The target is a STAS domain-containing protein from Pseudomonadota.

Target sequence: MEQARFEALGDGAFRVTGTLDFTTVPQVWKASQPLLRQAGSEPSVDLQGVTRVDSAGLALVLEWLALARQQRQGLRILRIPEKLLALARISETEAFLIASGPDAAAHSAASSSASG

Starting minibinder sequence: MSEKKEIFKKYVKKLEKLYELYTDYLELMEKFGFNSELVRKHFEKLFKKSAPEVEKVKKALEE

Predicted starting complex, target first:
Amino acid sequence: MEQARFEALGDGAFRVTGTLDFTTVPQVWKASQPLLRQAGSEPSVDLQGVTRVDSAGLALVLEWLALARQQRQGLRILRIPEKLLALARISETEAFLIASGPDAAAHSAASSSASG
Amino acid sequence: MSEKKEIFKKYVKKLEKLYELYTDYLELMEKFGFNSELVRKHFEKLFKKSAPEVEKVKKALEE
């Protein structure tokens, strides 16, 4: 039985623990969507606690980034598992992760996080 | 010849993973409300870019 948790840590910070695969991603998406919508201008999701991830997990992260783009949010994906990066490279979606994630966040968020 | 086989095997493995990513995303759209056109169009672009090679491989495998 695969399990995953999406948790709000406060101040727009979130984390995921457990497995992100087809059996868990639907409930994580359902739980996370409203929280990310209301999370302000620069939410973050920390993936350090993710122990296993597959193509469904990549789809979830991409869907989060698409939602954030529609919401004009600067979503950051933190501590991305190596397997997730590998899947992103195969699907040519690594630029989506980087443009909204740690590298883009380091440039923009360091300057703009205080303002909004 | 073995170098060409290794290149071909690597290409087929990449296509299999891309197919898995795309079919998983389509199922998530259908059953669970994923609806990002950005992500869907990206995968469609990747398959359109790969289509000539896929058709050649499919024909070879059908025989």

All structures and binding outcomes described here are computational estimates, and none has been measured.

## Trial 1: F32L

F32L is flagged as probably binding more loosely than the template, the best design so far and at this point the starting sequence. Binder Phe32, at the end of helix 1, rests against target Pro26. Leucine keeps the hydrophobic character but lacks the flat face that an aromatic ring offers a proline. The variant cannot be placed reliably on the target, so the cause is uncertain, and Phe32 stays.

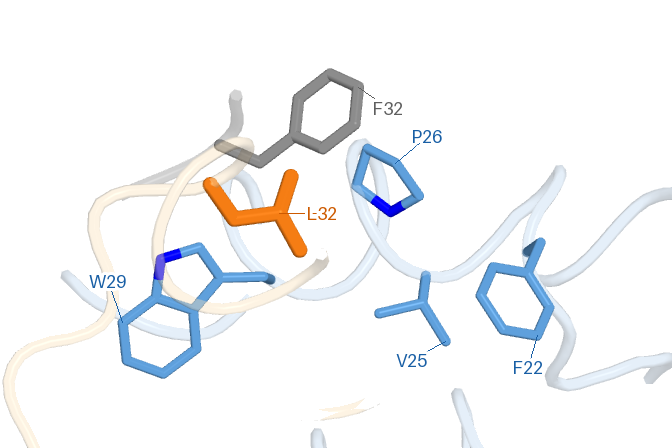
F32L near target Phe22, Val25, Pro26 and Trp29, with the old side chain in gray, the new one in orange and target residues in blue. The close-ups each come from a single predicted structure, whose polar contacts are dashed; the description keeps to bonds found in a majority of the models.

## Trial 2: E27Y

For E27Y, the model indicates essentially unaltered binding. Glu27, on binder helix 1, lies against target Phe22, and tyrosine touches the same residue. An aromatic partner might seem better suited to phenylalanine, but the carbon stem of glutamate apparently serves as well. The substitution is not adopted.

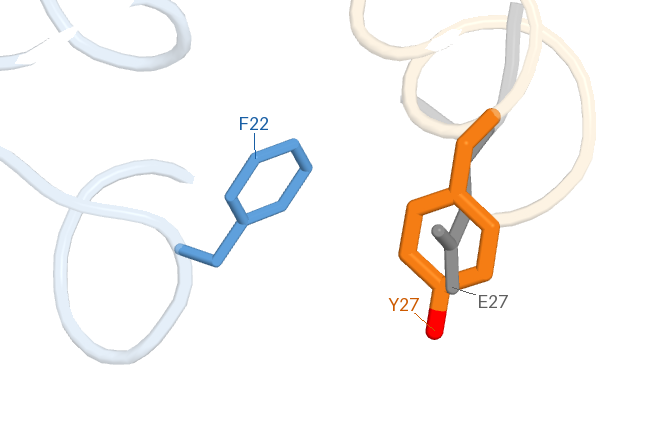
E27Y beside target Phe22.

## Trial 3: L38W

The predicted interface of L38W is likely on a par with that of the template. Leu38, early in binder helix 2, contacts target Arg69, and the larger tryptophan also reaches target Ala66 and Phe96. There is evidently room for a big ring, yet covering more surface brings no clear advantage. Leu38 is retained.

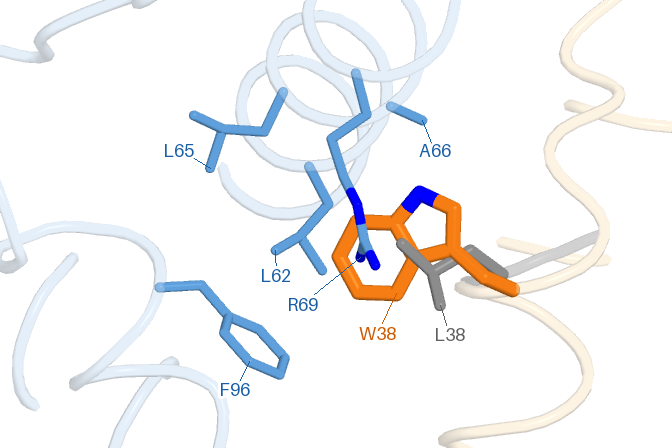
L38W with target Leu62, Leu65, Ala66, Arg69 and Phe96.

## Trial 4: D24A/F32K/L38A/A51T

Introduced into the template, D24A/F32K/L38A/A51T produces a predicted loss in binding. Binder Asp24, on helix 1, touches target Phe22 and hydrogen-bonds to target Ser55, a bond that an alanine side chain cannot make. F32K puts a charge beside target Pro26, and L38A shortens the side chain that meets target Arg69. Binder Ala51, on helix 2, has no consistent partner. With four changes and no dependable bound structure, the loss cannot be assigned to any one, and none is kept.

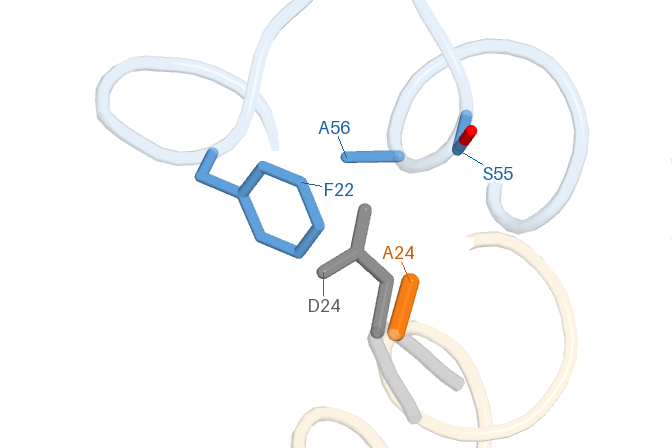
D24A near target Phe22, Ser55 and Ala56.

## Trial 5: F32S

F32S is probably indistinguishable from the template in predicted binding. Serine still touches target Pro26, as binder Phe32 does, and its backbone adds a hydrogen bond to target Trp29. The ring is therefore dispensable in the model, perhaps because the new bond offsets its removal. Since leucine fares worse than either residue, hydrophobicity alone does not account for this position. The template is unchanged.

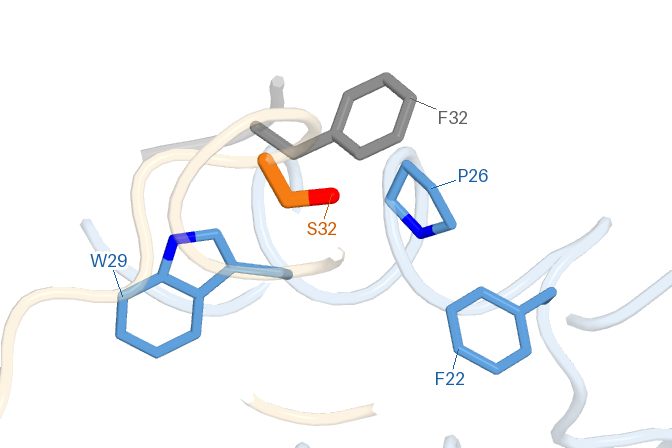
F32S with target Phe22, Pro26 and Trp29.

## Trial 6: L21E/D24L/L28F/F32G

The model predicts impaired binding for L21E/D24L/L28F/F32G. All four sites lie along binder helix 1. Leu21 contacts target Ser55 and Leu58, where glutamate would bring a charge against a partly nonpolar surface. D24L gives up the side chain that bonds to target Ser55, L28F adds bulk against target Phe22 and Val25, and F32G removes the ring beside target Pro26. No convincing complex emerges to separate these effects, and the set is discarded.

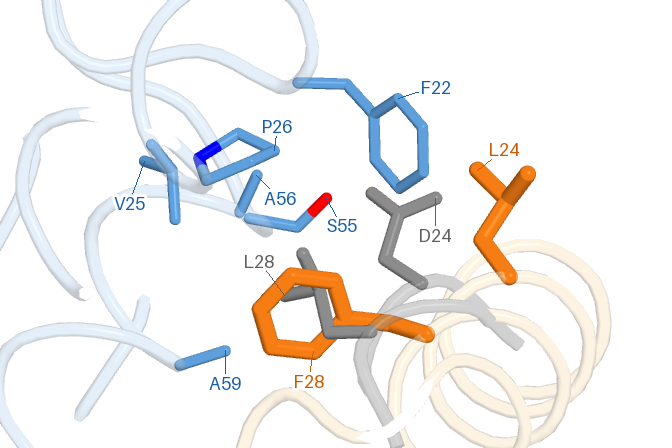
L28F and D24L, with the variant laid onto the template's pose, near target Phe22, Val25, Pro26, Ser55, Ala56 and Ala59.

## Trial 7: E20S/E27D/L28I/F34L

With E20S/E27D/L28I/F34L, the modelled interface is likely poorer than that of the template. Binder Phe34, in the loop between the helices, lies among target Val25, Trp29, Ala59, Leu60 and Glu63, and leucine may fill this largely hydrophobic site less completely. On binder helix 1, L28I moves a branch point closer to the backbone and E27D shortens a side chain, both beside target Phe22. Binder Glu20 only grazes target Ser55. The loss of the ring is a plausible cause, but it is not tested alone and the variant's placement is uncertain. The template stands.

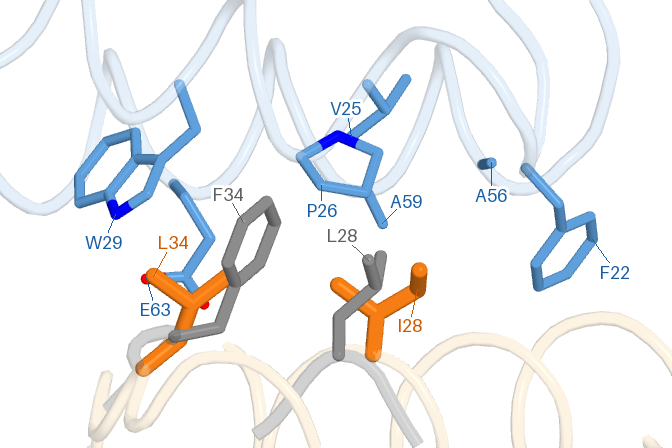
F34L and L28I among target Phe22, Val25, Pro26, Trp29, Ala56, Ala59 and Glu63.

## Trial 8: E20Q

E20Q produces no net change in computed binding. The faint contact between binder Glu20 and target Ser55 gives way to a glutamine with no regular partner, and binder Leu21 loses its contact with target Leu58. The charge at this peripheral position seems to matter little. Glu20 remains.

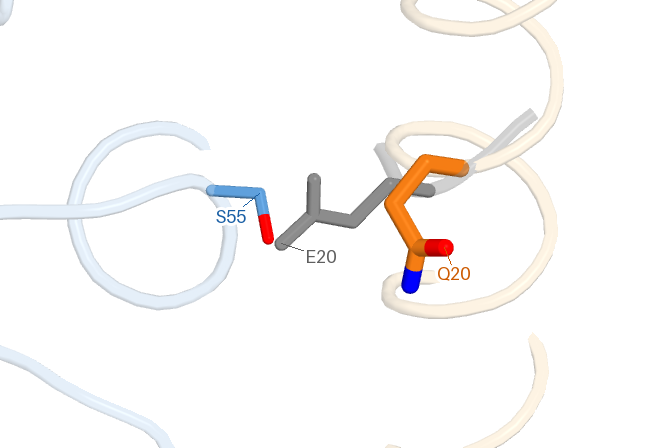
E20Q near target Ser55.

## Trial 9: S36M

S36M is flagged as a probably weaker binder than the template. Ser36, in the binder loop, hydrogen-bonds to target Glu63 through its backbone. Methionine has the same backbone groups, so that contact alone does not explain the result, and the variant yields no trustworthy pose. A small polar side chain may help shape the turn into helix 2, as serine often does at the start of a helix. Ser36 is kept.

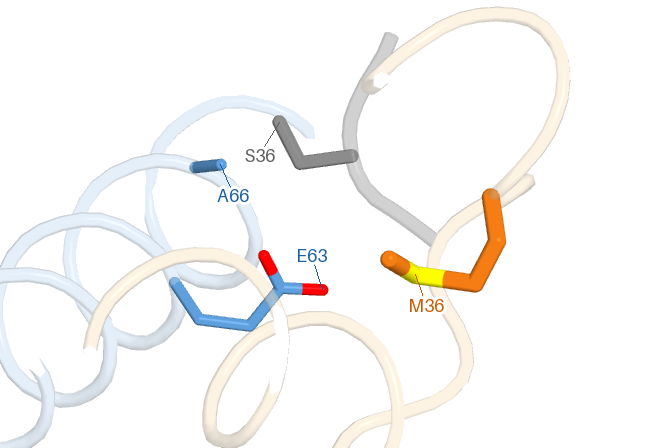
S36M, with the variant laid onto the template's pose, near target Glu63 and Ala66.

## Trial 10: F32G

For F32G on its own, the model indicates improved binding. Where binder Phe32 rests on target Pro26, glycine only brushes target Pro26 and Trp29, but the neighbouring binder Gly33 gains a backbone hydrogen bond to Trp29. Glycine may let the end of helix 1 turn in a way that brings the backbone up to the tryptophan. Serine also allows a bond to Trp29 without a net gain, so the precise geometry probably matters.

F32G becomes part of the template. Its presence in trial 6 shows how a useful substitution can be masked by its companions.

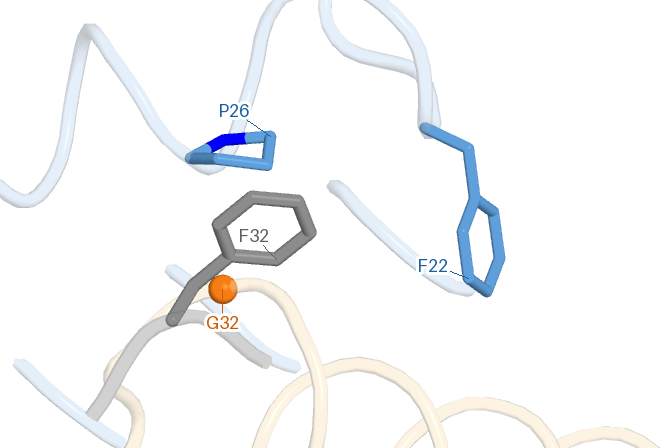
F32G beside target Phe22 and Pro26.

## Trial 11: V39S

The interface predicted for V39S is likely worse than that of the new template. Val39, on binder helix 2, sits against target Leu62. Serine offers less nonpolar surface and presents a hydroxyl to a side chain that cannot bond with it. This mismatch is a reasonable explanation, although the model does not settle on a bound arrangement. Val39 stays.

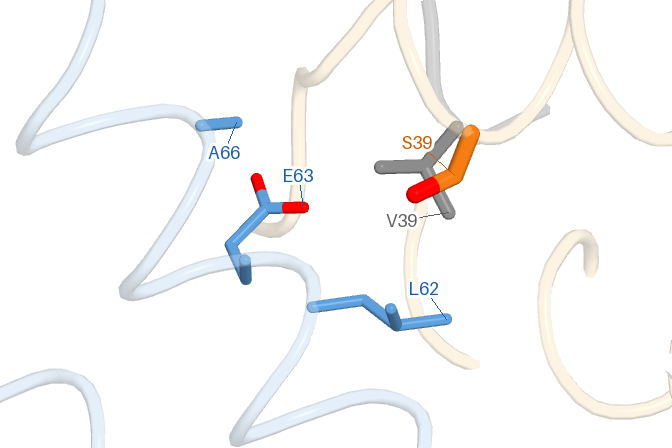
V39S with target Leu62, Glu63 and Ala66.

## Trial 12: L21F/D24N/L28F/F34Y

Introduced together, L21F/D24N/L28F/F34Y produces a large predicted loss in binding. In the template, binder Leu21 now contacts target Ser55, Leu58 and Ser91, while binder Leu28 contacts target Phe22, Val25, Pro26 and Ala56. Phenylalanine may crowd either site. F34Y adds a hydroxyl in the mostly nonpolar site around target Ala59 and Leu60, and D24N removes the charge from the partner of target Ser55. Overpacking is plausible, but no reliable structure confirms it and no substitution is isolated. None is carried forward.

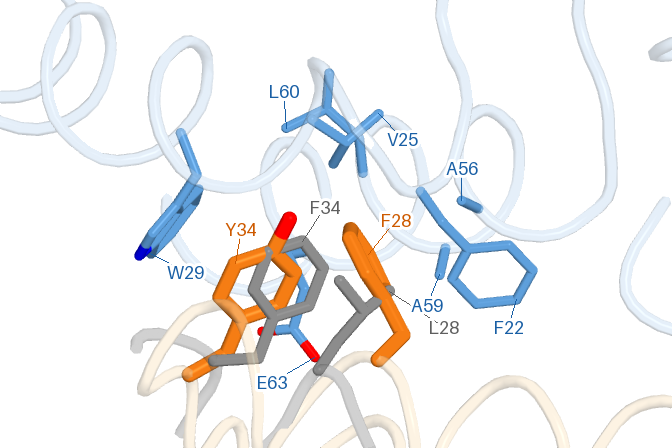
L28F and F34Y among target Phe22, Val25, Trp29, Ala56, Ala59, Leu60 and Glu63.

## Trial 13: F43S

F43S is expected to bind much more loosely than the template. Phe43, on binder helix 2, lies against target Leu62 and Ser91. Serine strips away a large hydrophobic group, which could both uncover Leu62 and weaken packing between the binder's own helices. The variant has no well-defined position on the target, so these remain inferences. The substitution is dropped.

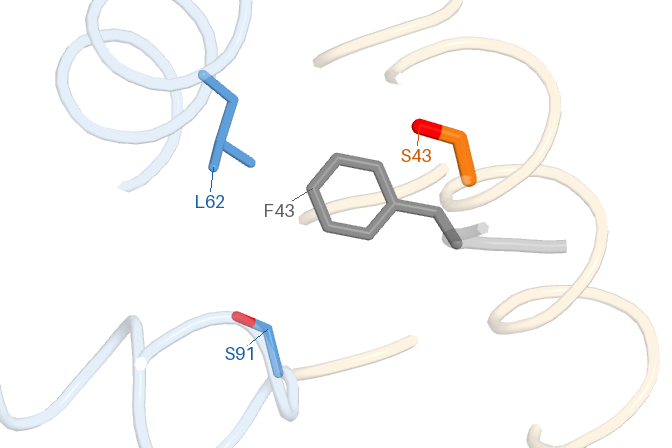
F43S near target Leu62 and Ser91.

## Trial 14: L18A/D24R/E27M/S36N

The model predicts severely impaired binding for L18A/D24R/E27M/S36N. Leu18, on binder helix 1, covers target Ile90 and Ser91, which alanine would struggle to reach. D24R places a long, positive side chain where a short, negative one meets target Phe22 and Ser55. E27M changes another partner of Phe22, and S36N alters the binder loop beside target Glu63. Without a credible complex, their contributions cannot be told apart, and the template is retained.

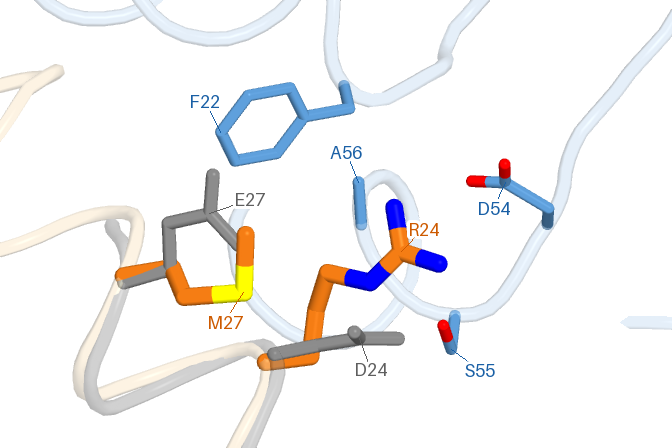
D24R and E27M near target Phe22, Asp54, Ser55 and Ala56.

## Trial 15: L46V

With L46V, the computed interface is likely better than that of the template. Leu46, on binder helix 2, contacts target Ser91 and Glu92, and valine keeps both partners. The shorter side chain may sit more comfortably against this stretch of the target, but the contacts themselves do not explain the gain. L46V joins F32G in the template.

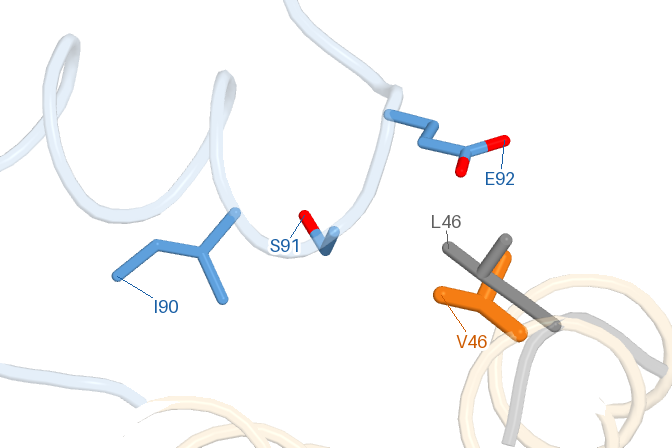
L46V with target Ile90, Ser91 and Glu92.

## Trial 16: D24A/F43L/E44G/P52K

Introduced into the template, D24A/F43L/E44G/P52K produces a large predicted gain in binding. Binder Asp24, whose contact in this template is the hydrogen bond to target Ser55, becomes an alanine lying against target Phe22. Binder Leu43 touches target Leu62 and Ser91 only lightly compared with phenylalanine but, unlike the serine of trial 13, remains hydrophobic. Binder positions 44 and 52, on helix 2, have no lasting target contact before or after. Binder His42 loses its contact with target Thr93.

Smaller nonpolar side chains may let the helices settle better, and replacing Pro52 may make helix 2 more regular. No single substitution can take the credit, and D24A also occurs in the lower-ranked variant of trial 4. All four enter the template.

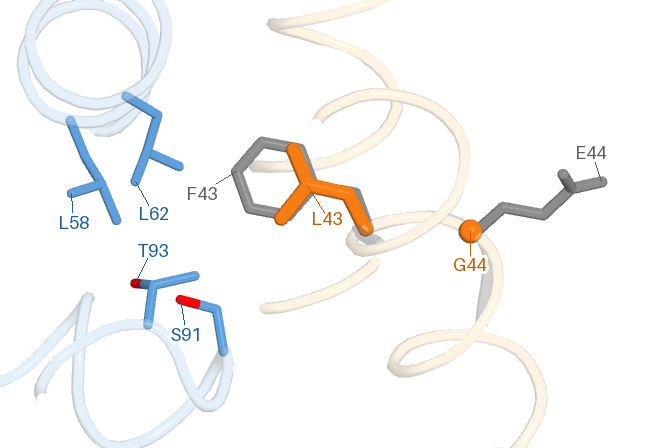
F43L and E44G with target Leu58, Leu62, Ser91 and Thr93.

## Trial 17: A24M/Y25N/L28Y/V46L

A24M/Y25N/L28Y/V46L is flagged as probably binding far more weakly than the template. Tyr25, on binder helix 1, lies against target Ala59 and Glu63 and hydrogen-bonds to the latter, and asparagine is probably too short to do both. A24M and L28Y add bulk around target Phe22, while V46L undoes the favorable change beside target Ser91 and Glu92. The variant cannot be positioned with confidence, and the loss may have several sources. The set is not adopted.

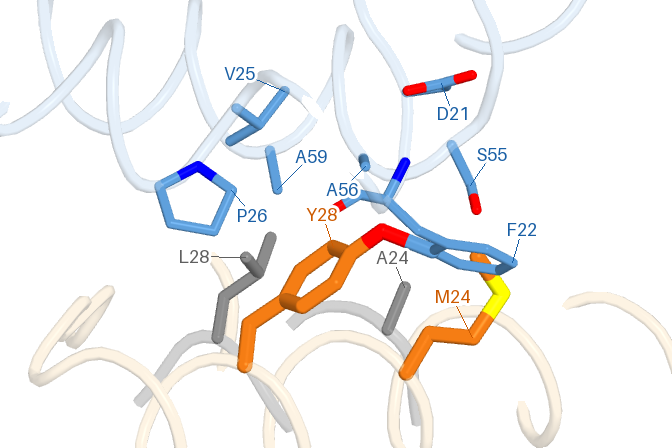
L28Y and A24M near target Asp21, Phe22, Val25, Pro26, Ser55, Ala56 and Ala59.

## The final design

The best design is the template from trial 16, which carries D24A/F32G/F43L/E44G/L46V/P52K. Its interface is modelled with confidence, and it is predicted to bind far better than the starting design.

Final sequence: MSEKKEIFKKYVKKLEKLYELYTAYLELMEKGGFNSELVRKHLGKVFKKSAKEVEKVKKALEE

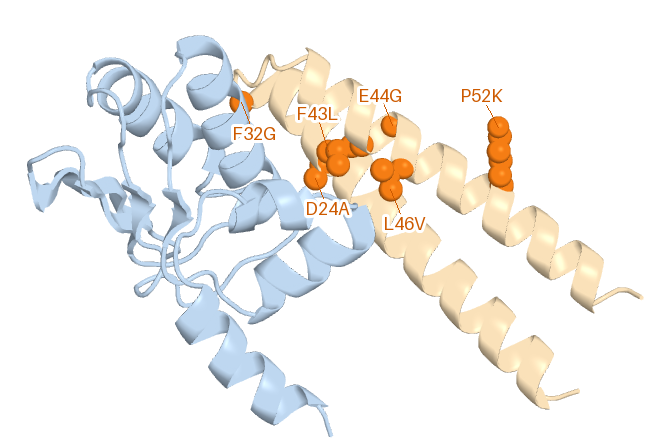
The final complex, with the target in pale blue, the binder in pale orange and the side chains that differ from the start as orange spheres.

## What the target wants from a binder

Along binder helix 1, the predictions favor a nonpolar face of modest bulk. Leu18 covers target Ile90 and Ser91, Leu21 meets target Ser55 and Leu58, and Ala24 and Leu28 lie against target Phe22. Binder Tyr25 supplies both a ring for target Ala59 and a hydrogen bond to target Glu63. Aromatic residues at binder positions 21 and 28 appear only in variants predicted to bind worse, though always alongside other changes.

Around the binder loop, the predictions favor glycine at position 32, with the Gly33 backbone bonding to target Trp29. The best design keeps Phe34 in the hydrophobic site between target Val25, Trp29, Ala59 and Leu60, and the backbones of Asn35 and Ser36 bonded to target Glu63.

On binder helix 2, they favor hydrophobic residues at positions 39 and 43 near target Leu62, and valine over leucine at position 46. Binder His42 hydrogen-bonds to the backbone of target Ser91 and Glu92, and binder Lys49 forms a salt bridge with Glu92, although neither is varied.

The clearest choices to avoid, each predicted to weaken binding on its own, are leucine at binder position 32, methionine at 36 and serine at 39 or 43. Larger rings at 27 or 38 bring no predicted benefit. Overall, the predictions favor well-fitted nonpolar side chains and backbone hydrogen bonds over added bulk.